The target is a DUF6314 domain-containing protein from the Hyphomicrobiales. Its binding site, mostly strands with adjoining loops, mixes hydrophobic patches with charged side chains. The design is a 90-residue minibinder. All structures and binding effects here come from computer prediction, not laboratory measurement.

Target sequence: MLSSSRSDEFLGTWAVRRLVVDRQNGRKVRFAGTAVVSRDRFEEDGETFAGDMSLRSHRKYVLDFTGDGVAVAFHDLRPFVFISDTPSQRLHHRCGDDDYIGRLFFPSFDSLVEVWRVNGPRKNYTSIAHYHRVDG

Starting binder: MTREEVALAIVRFILDFEGDPGFPDFSREAEEVKDRRGRKLRIKKDGRRFRVFFRKRKDGRYRIRVLYKNPFGRRAEVRASVPARAVRER

Backbone model:
Amino acid sequence: MLSSSRSDEFLGTWAVRRLVVDRQNGRKVRFAGTAVVSRDRFEEDGETFAGDMSLRSHRKYVLDFTGDGVAVAFHDLRPFVFISDTPSQRLHHRCGDDDYIGRLFFPSFDSLVEVWRVNGPRKNYTSIAHYHRVDG
Amino acid sequence: MTREEVALAIVRFILDFEGDPGFPDFSREAEEVKDRRGRKLRIKKDGRRFRVFFRKRKDGRYRIRVLYKNPFGRRAEVRASVPARAVRER
């Protein structure tokens, strides 16, 4: 009963802050919001900030918890990444000519860090997102 | 910045990250939107058309709605905001 997989600890509600260093366009982009993780989806909602502009923002994935980890897919079910049960891991995804090299860290039960380096013909950015569990 | 310049900056930002799986999606499918109040601008960028509505709010910011067709041909809406002082009236 108390023995659950590390992937089950992904479930719940998270406060999210993200910084994007966008070298393609010479800017920093910030996000602040909430992510809710359930057994079948990841749903993030909040605000993205670039200079004086803010934009309502969301991000959604379909999730499949498999015992070994979590298969993450886009809304049309194309595979994105697989999150294993390890506290530190590398992720990779290729989308057309764009390459996504990532790392995912679970420093504690209440913390998650997601890092991406994205390179492509029209993209060159690094993204760092900090997730902190929200009790509730 | 003029309203047109702000609208174009928002549109460019939307297009820069459209379809990026690692970036937040700014758009939602446009439900029947009944509130069309505010000043309307039409922006053309990269062969695509955007309708942009500015509505000044009491909190000292403009609420800005961008309506367009996404790459799948569906109606989409982006909601943005800027401080009113960042927008010149001309």

At the start, the binder's first helix lies against target R27, V29 and their neighbours. The following loop reaches target Y100, K123, Y125 and H58, and the fourth strand pairs with target S54 and R56. Each trial mutates the baseline, the best binder so far, and is compared with it.

Problem 1. Keep, cut or indifferent: F to G at position 23 with R to A at position 61?

Solution. Cut; predicted binding worsens. The binder's loop residue F23 rests on target V20 and Y125, whereas glycine only grazes target R59. Binder R61, in the third strand, has little contact to lose, so the missing ring is the likelier cause.

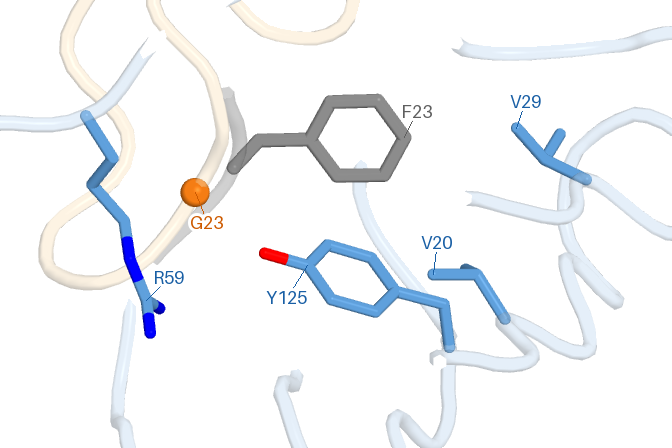
F to G at position 23 near target V20, R59 and Y125, with the old side chain gray, the new orange and the target blue. In every panel, a dashed line is a polar contact in that particular model; the text counts only contacts that most of the models share.

Problem 2. Are F to Y at position 13, P to L at position 21 and F to M at position 26 a help, a hindrance or neither?

Solution. A large hindrance to predicted binding. In the binder's helix, Y13 loses target V29, T48 and L55. In its loop, M26 keeps target L55 but loses T48 and S57, while L21 trades target C95 for H93. Thinner hydrophobic coverage may explain the drop.

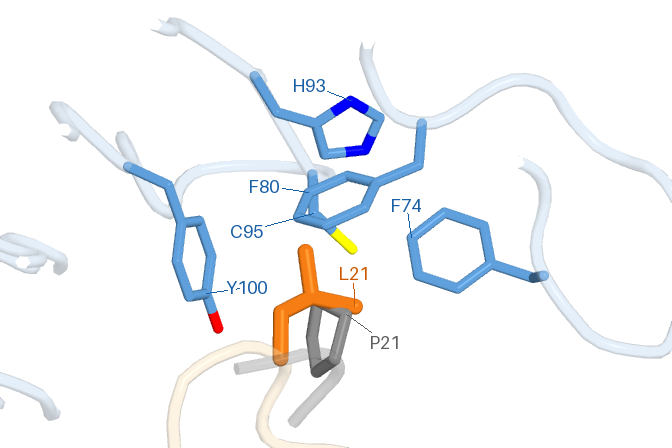
P to L at position 21, with target F74, H93, C95 and Y100.

Problem 3. Estimate whether F to W at position 26 with A to S at position 80 improves, impairs or maintains binding.

Solution. It likely impairs it. Binder W26 still meets target T48 and L55 but loses S57, so the larger ring may fit less well. On the binder's fourth strand, S80 adds a hydrogen bond to the backbone of target S54, apparently too little to compensate.

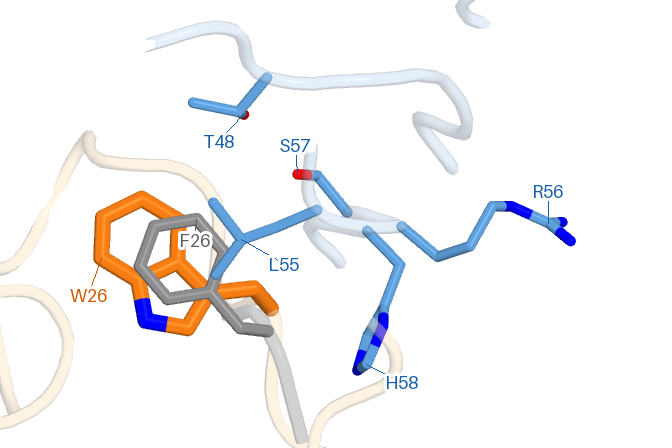
F to W at position 26, with target T48, L55 and S57.

Problem 4. Do D to S at position 25 and R to E at position 79 reduce affinity?

Solution. No, predicted affinity stays about level. The binder's loop residue 25 still pairs with target H58, and its strand residue 79 with target R56. Both pairings run backbone to backbone, which may be why even a charge reversal is tolerated.

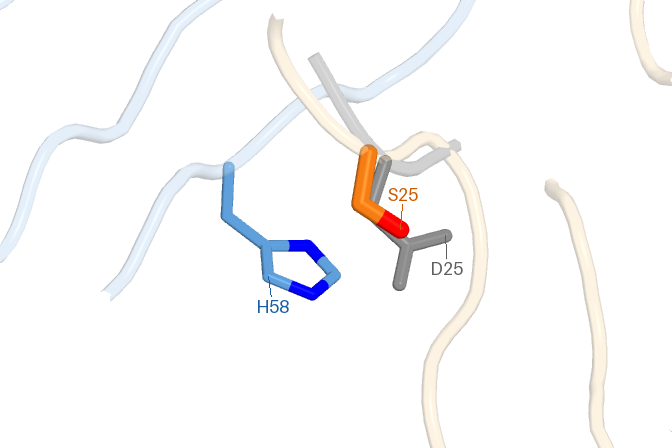
D to S at position 25, with target H58.

Problem 5. What affinity change is expected from D to S at position 25, E to V at position 77 and R to E at position 79?

Solution. None to speak of, by prediction. The same backbone pairings survive. The only addition to the previous trial, at position 77 of the binder's fourth strand, makes no lasting target contact as either residue.

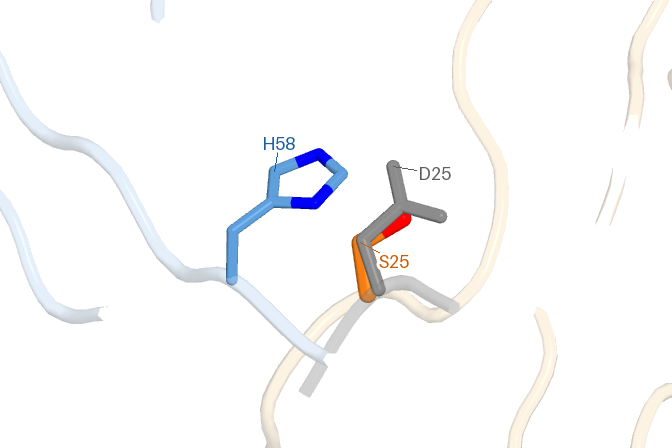
D to S at position 25, beside target H58.

Problem 6. Do D to V at position 20, S to T at position 27 and S to H at position 81 make the binder stickier?

Solution. No, less sticky in the model. The binder's loop residue D20 hydrogen-bonds to target Y100 and Y125 and forms a salt bridge with K123. Valine can do neither, a plausible cost. Binder T27 also loses a hydrogen bond with target H58, while H81 stays paired with target S54.

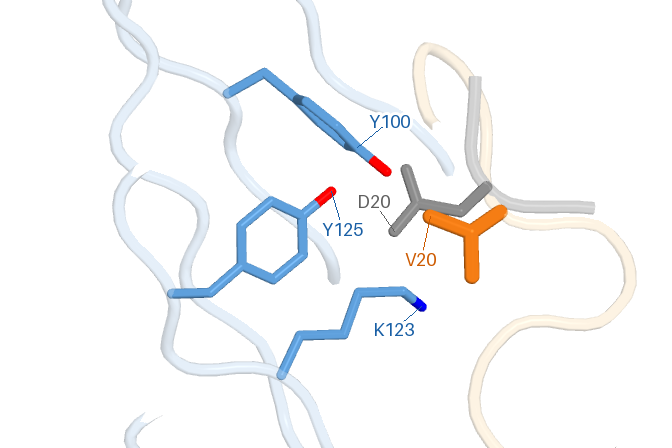
D to V at position 20, with target Y100, K123 and Y125.

Problem 7. Keep, cut or indifferent: R to L at position 28, V to I at position 78 and S to V at position 81?

Solution. Cut; computed binding weakens. The binder's loop residue 28 loses its salt bridge with target D45. That may outweigh the strand's gain, where binder I78 reaches target L55 and V81 retains its backbone pairing with target S54.

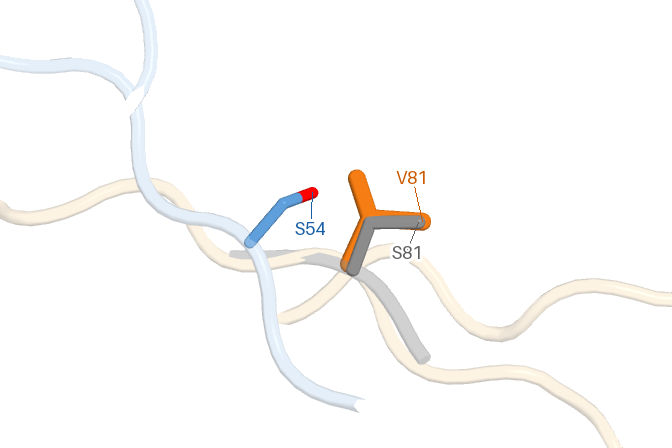
S to V at position 81, with target S54.

Problem 8. What is your verdict on P to V at position 24 with A to L at position 80?

Solution. A predicted hindrance. Binder V24 adds target F31, and L80 settles against target M53 and L55, although binder F13 loses target T48 and R79 no longer leans on target R56. The contacts give no clear explanation; removing proline may loosen the loop.

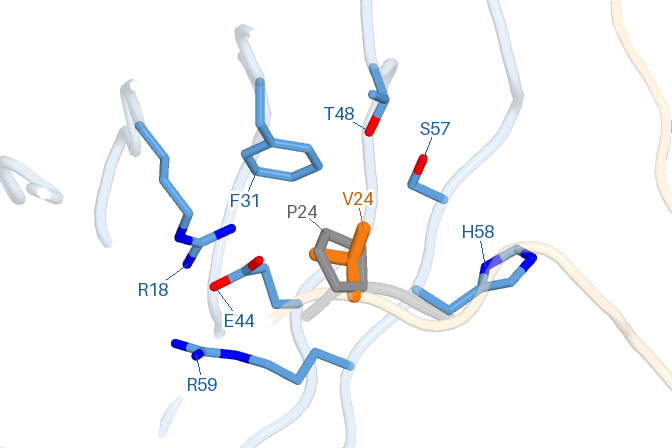
P to V at position 24, with target F31 and S57.

Problem 9. Estimate the effect of D to K at position 16, D to E at position 20 and F to L at position 23.

Solution. They likely impair binding. The binder's helix residue 16 gives up its salt bridge with target R27 for one with target D22, plus hydrogen bonds to target N25 and R122. Binder E20 preserves the aspartate's contacts, while L23 keeps target Y125 but loses V20. No single cause stands out.

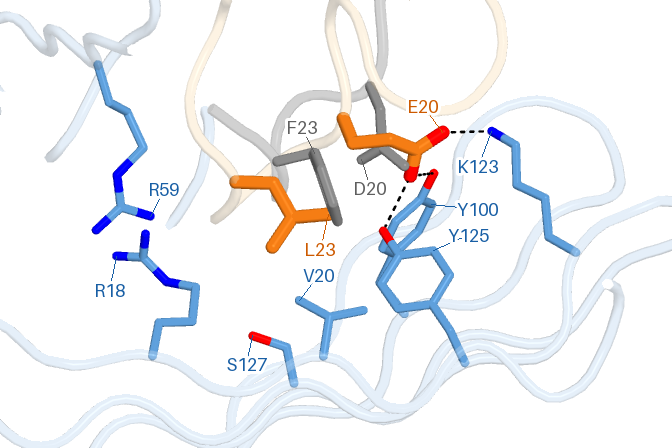
D to E at position 20 and F to L at position 23, with target V20, Y100, K123 and Y125.

Problem 10. Do F to L at position 13 and V to I at position 82 reduce affinity?

Solution. No, they raise predicted affinity, and both enter the baseline. Binder L13 keeps only target L55 from the ring's broad footprint, but binder A9 now reaches target M53, and I82 on the fourth strand touches both target D52 and M53. The smaller residue may let the helix seat better, though neither mutation is tested alone.

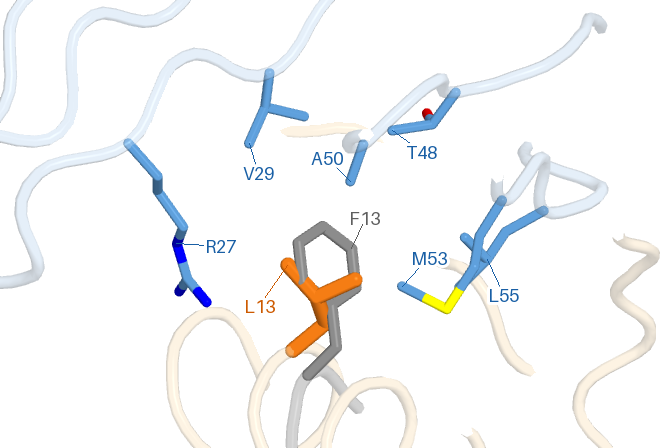
F to L at position 13, with target R27, V29, M53 and L55.

Problem 11. What affinity change is expected from L to M at position 13, A to G at position 80 and I to V at position 82?

Solution. Essentially none is predicted, so the baseline stands. Binder M13 adds target V29 and A50, G80 largely lets go of target L55, and V82 keeps the isoleucine's partners. Gains and losses may cancel.

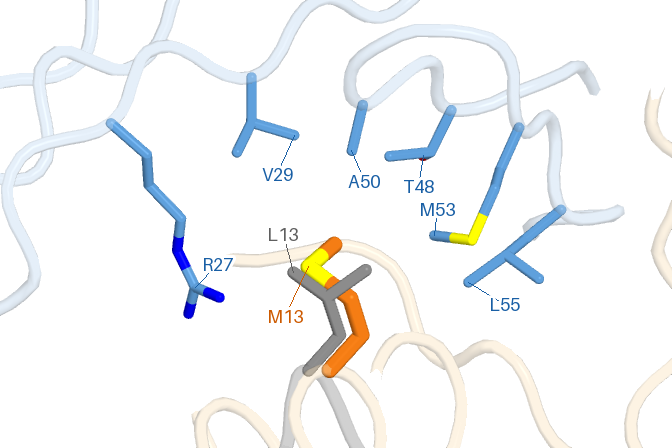
L to M at position 13, with target V29, A50 and L55.

Problem 12. Is the binder stickier with F to Y at position 26, R to H at position 28 and I to H at position 82?

Solution. No, it is modelled as less sticky. Binder Y26 and H82 keep their partners but bring polar groups against target L55 and M53, respectively, which may be unfavorable. Binder H28 also forfeits the salt bridge with target D45.

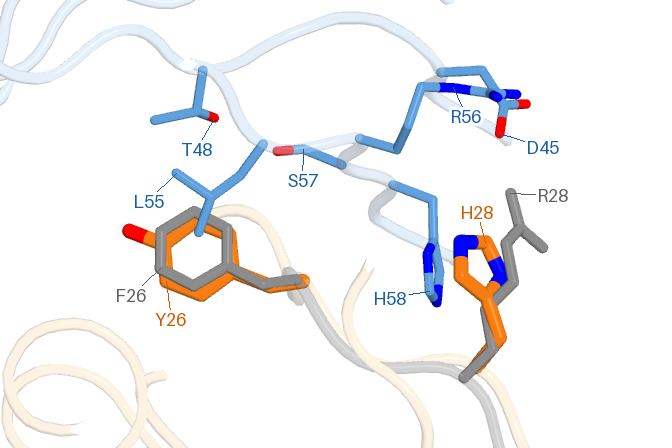
F to Y at position 26 and R to H at position 28, with target D45, T48, L55 and H58.

Problem 13. Keep, cut or indifferent: P to A at position 21 with F to H at position 26?

Solution. Cut; predicted binding falls. Binder A21 adds a backbone hydrogen bond to target Y100, and H26 bonds to target S57, so lost contacts are not the explanation. Alanine may leave the loop floppier, and histidine may suit target L55 less than a nonpolar ring does.

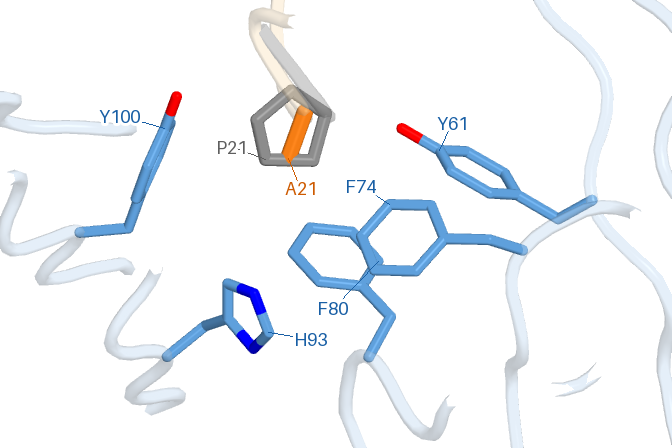
P to A at position 21, with target Y61, F74, F80 and Y100.

Problem 14. Are L to F at position 13 and D to A at position 16 a help, a hindrance or neither?

Solution. A hindrance, the prediction says. Binder A16 cannot keep the salt bridge with target R27 or the hydrogen bond to N25. Binder F13 spreads over target R27, V29 and A50, while binder A9 and I82 lose target M53. Either change could contribute.

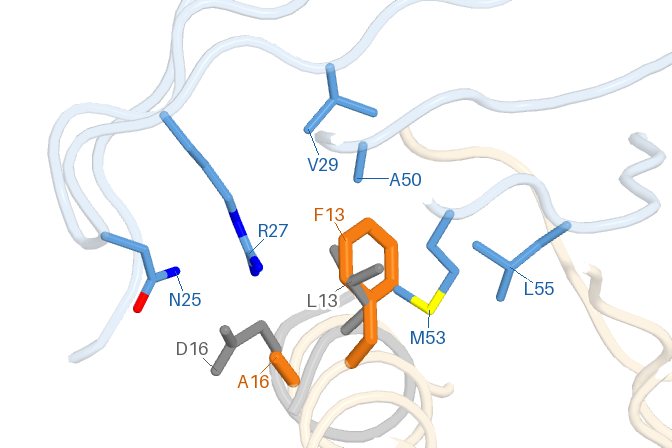
L to F at position 13 and D to A at position 16, with target N25, R27, V29 and A50.

Problem 15. Estimate how D to Y at position 25, A to E at position 80 and S to A at position 81 affect binding.

Solution. They likely impair it severely. Binder Y25 stays paired with target H58, but binder R79 and A81 lose their backbone bonds to target R56 and S54. Binder E80 puts a charge beside hydrophobic target L55 and bonds to the backbone of R56, perhaps disrupting the strand pairing.

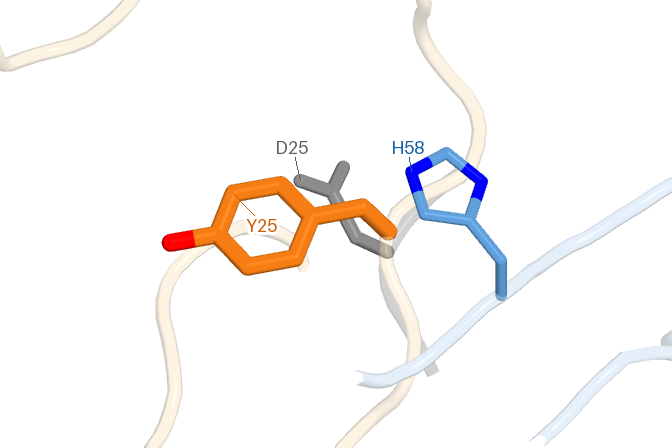
D to Y at position 25, with target H58.

Problem 16. Do D to M at position 20 and P to W at position 21 reduce affinity?

Solution. Yes, computed affinity drops. Binder M20 merely touches target Y125, without the aspartate's hydrogen bonds or salt bridge. Binder W21 reaches target H93 and W116 but loses the backbone bond to Y61. Extra aromatic contact seems a poor substitute for these polar links.

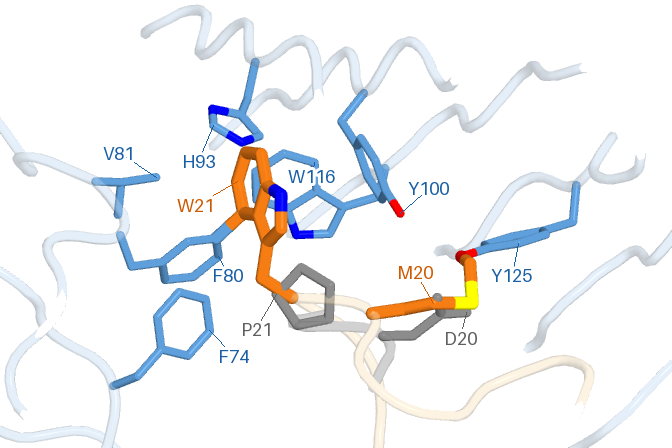
P to W at position 21 and D to M at position 20, with target H93, Y100, W116 and Y125.

Problem 17. What affinity change is expected from R to Y at position 12, L to F at position 13 and A to N at position 86?

Solution. A large predicted decrease. In the binder's helix, Y12 has no lasting target contact and F13 regains a broad footprint. Its loop residue N86 hydrogen-bonds to target D52 where alanine simply touched it. The contacts do not account for so large a fall.

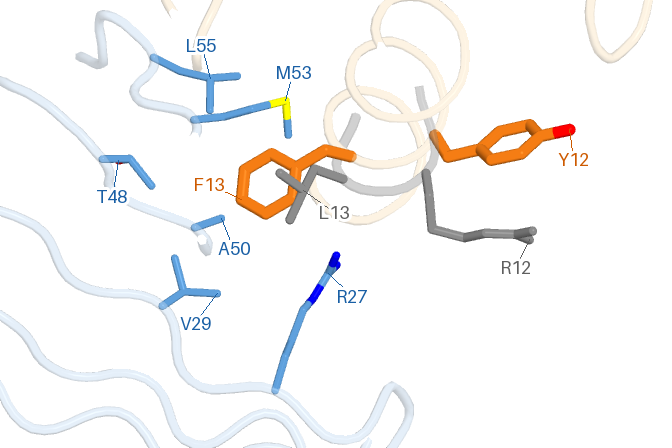
L to F at position 13 and R to Y at position 12, with target R27, V29, A50 and L55.

Problem 18. Do D to I at position 16 and S to G at position 81 make the binder stickier?

Solution. No, less sticky by prediction. Binder I16 only brushes target N25 and R27, polar residues that probably suit aspartate better. Binder G81 keeps its backbone pairing with target S54 but loses the serine's additional hydrogen bond.

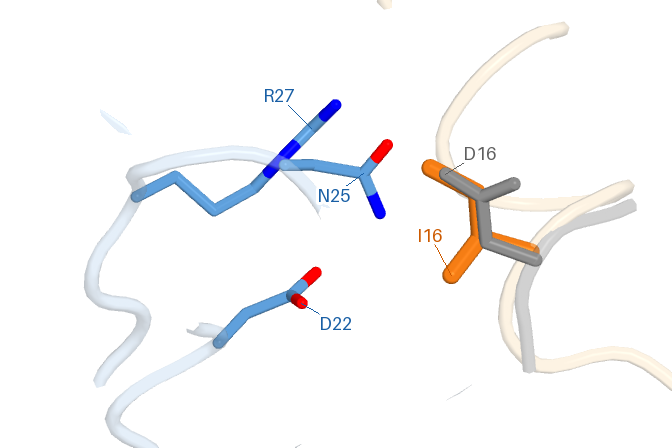
D to I at position 16, with target D22, N25 and R27.

Problem 19. Keep, cut or indifferent: R to D at position 12, F to L at position 23 and K to P at position 58?

Solution. Keep; predicted binding improves, and all three enter the baseline. Binder L23 lies against target V20 and Y125, where this baseline's phenylalanine met V20 and V29. Binder D12 only grazes target R27 but may remove charge repulsion, while P58 may stiffen a loop away from the interface. Leucine 23 also appears in the weaker binder of trial 9, so it cannot take the credit alone.

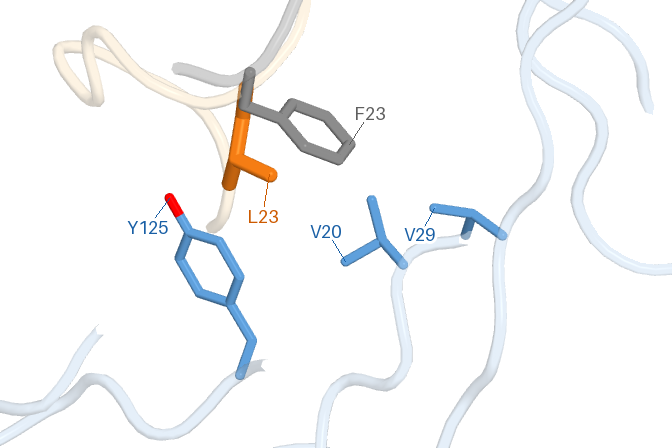
F to L at position 23, with target V20, V29 and Y125.

This is the best design overall, predicted to bind far better than the start, with a confidently modelled interface. It carries the mutations of trials 10 and 19.

Final binder: MTREEVALAIVDLILDFEGDPGLPDFSREAEEVKDRRGRKLRIKKDGRRFRVFFRKRPDGRYRIRVLYKNPFGRRAEVRASIPARAVRER

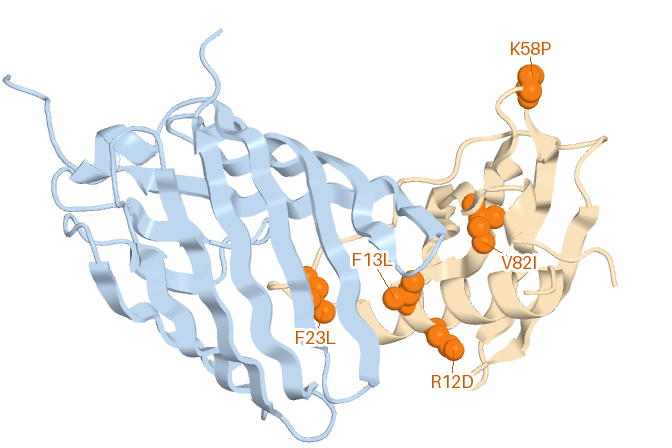
The final complex, with the target pale blue, the binder pale orange and side chains that differ from the start as orange spheres.

The predictions favor aspartate at binder position 16, facing target N25 and R27, and at position 20, facing target Y100, K123 and Y125. They favor proline at binder position 21 against target F74 and Y100, and nonpolar side chains nearby: leucine at 13 and phenylalanine at 26 around target L55, leucine at 23 on target V20 and Y125, and isoleucine at 82 on target M53. Binder positions 25, 79 and 81 pair through their backbones with target H58, R56 and S54, and the first two tolerate some side-chain change.

Since mutations always come in groups, the warnings are inferences. The predictions argue against removing either acidic anchor, replacing the prolines at binder positions 21 and 24, returning to an aromatic at 13, or putting larger or more polar rings at 26. They also favor a small, uncharged residue at binder position 80, with the strand pairing around it intact.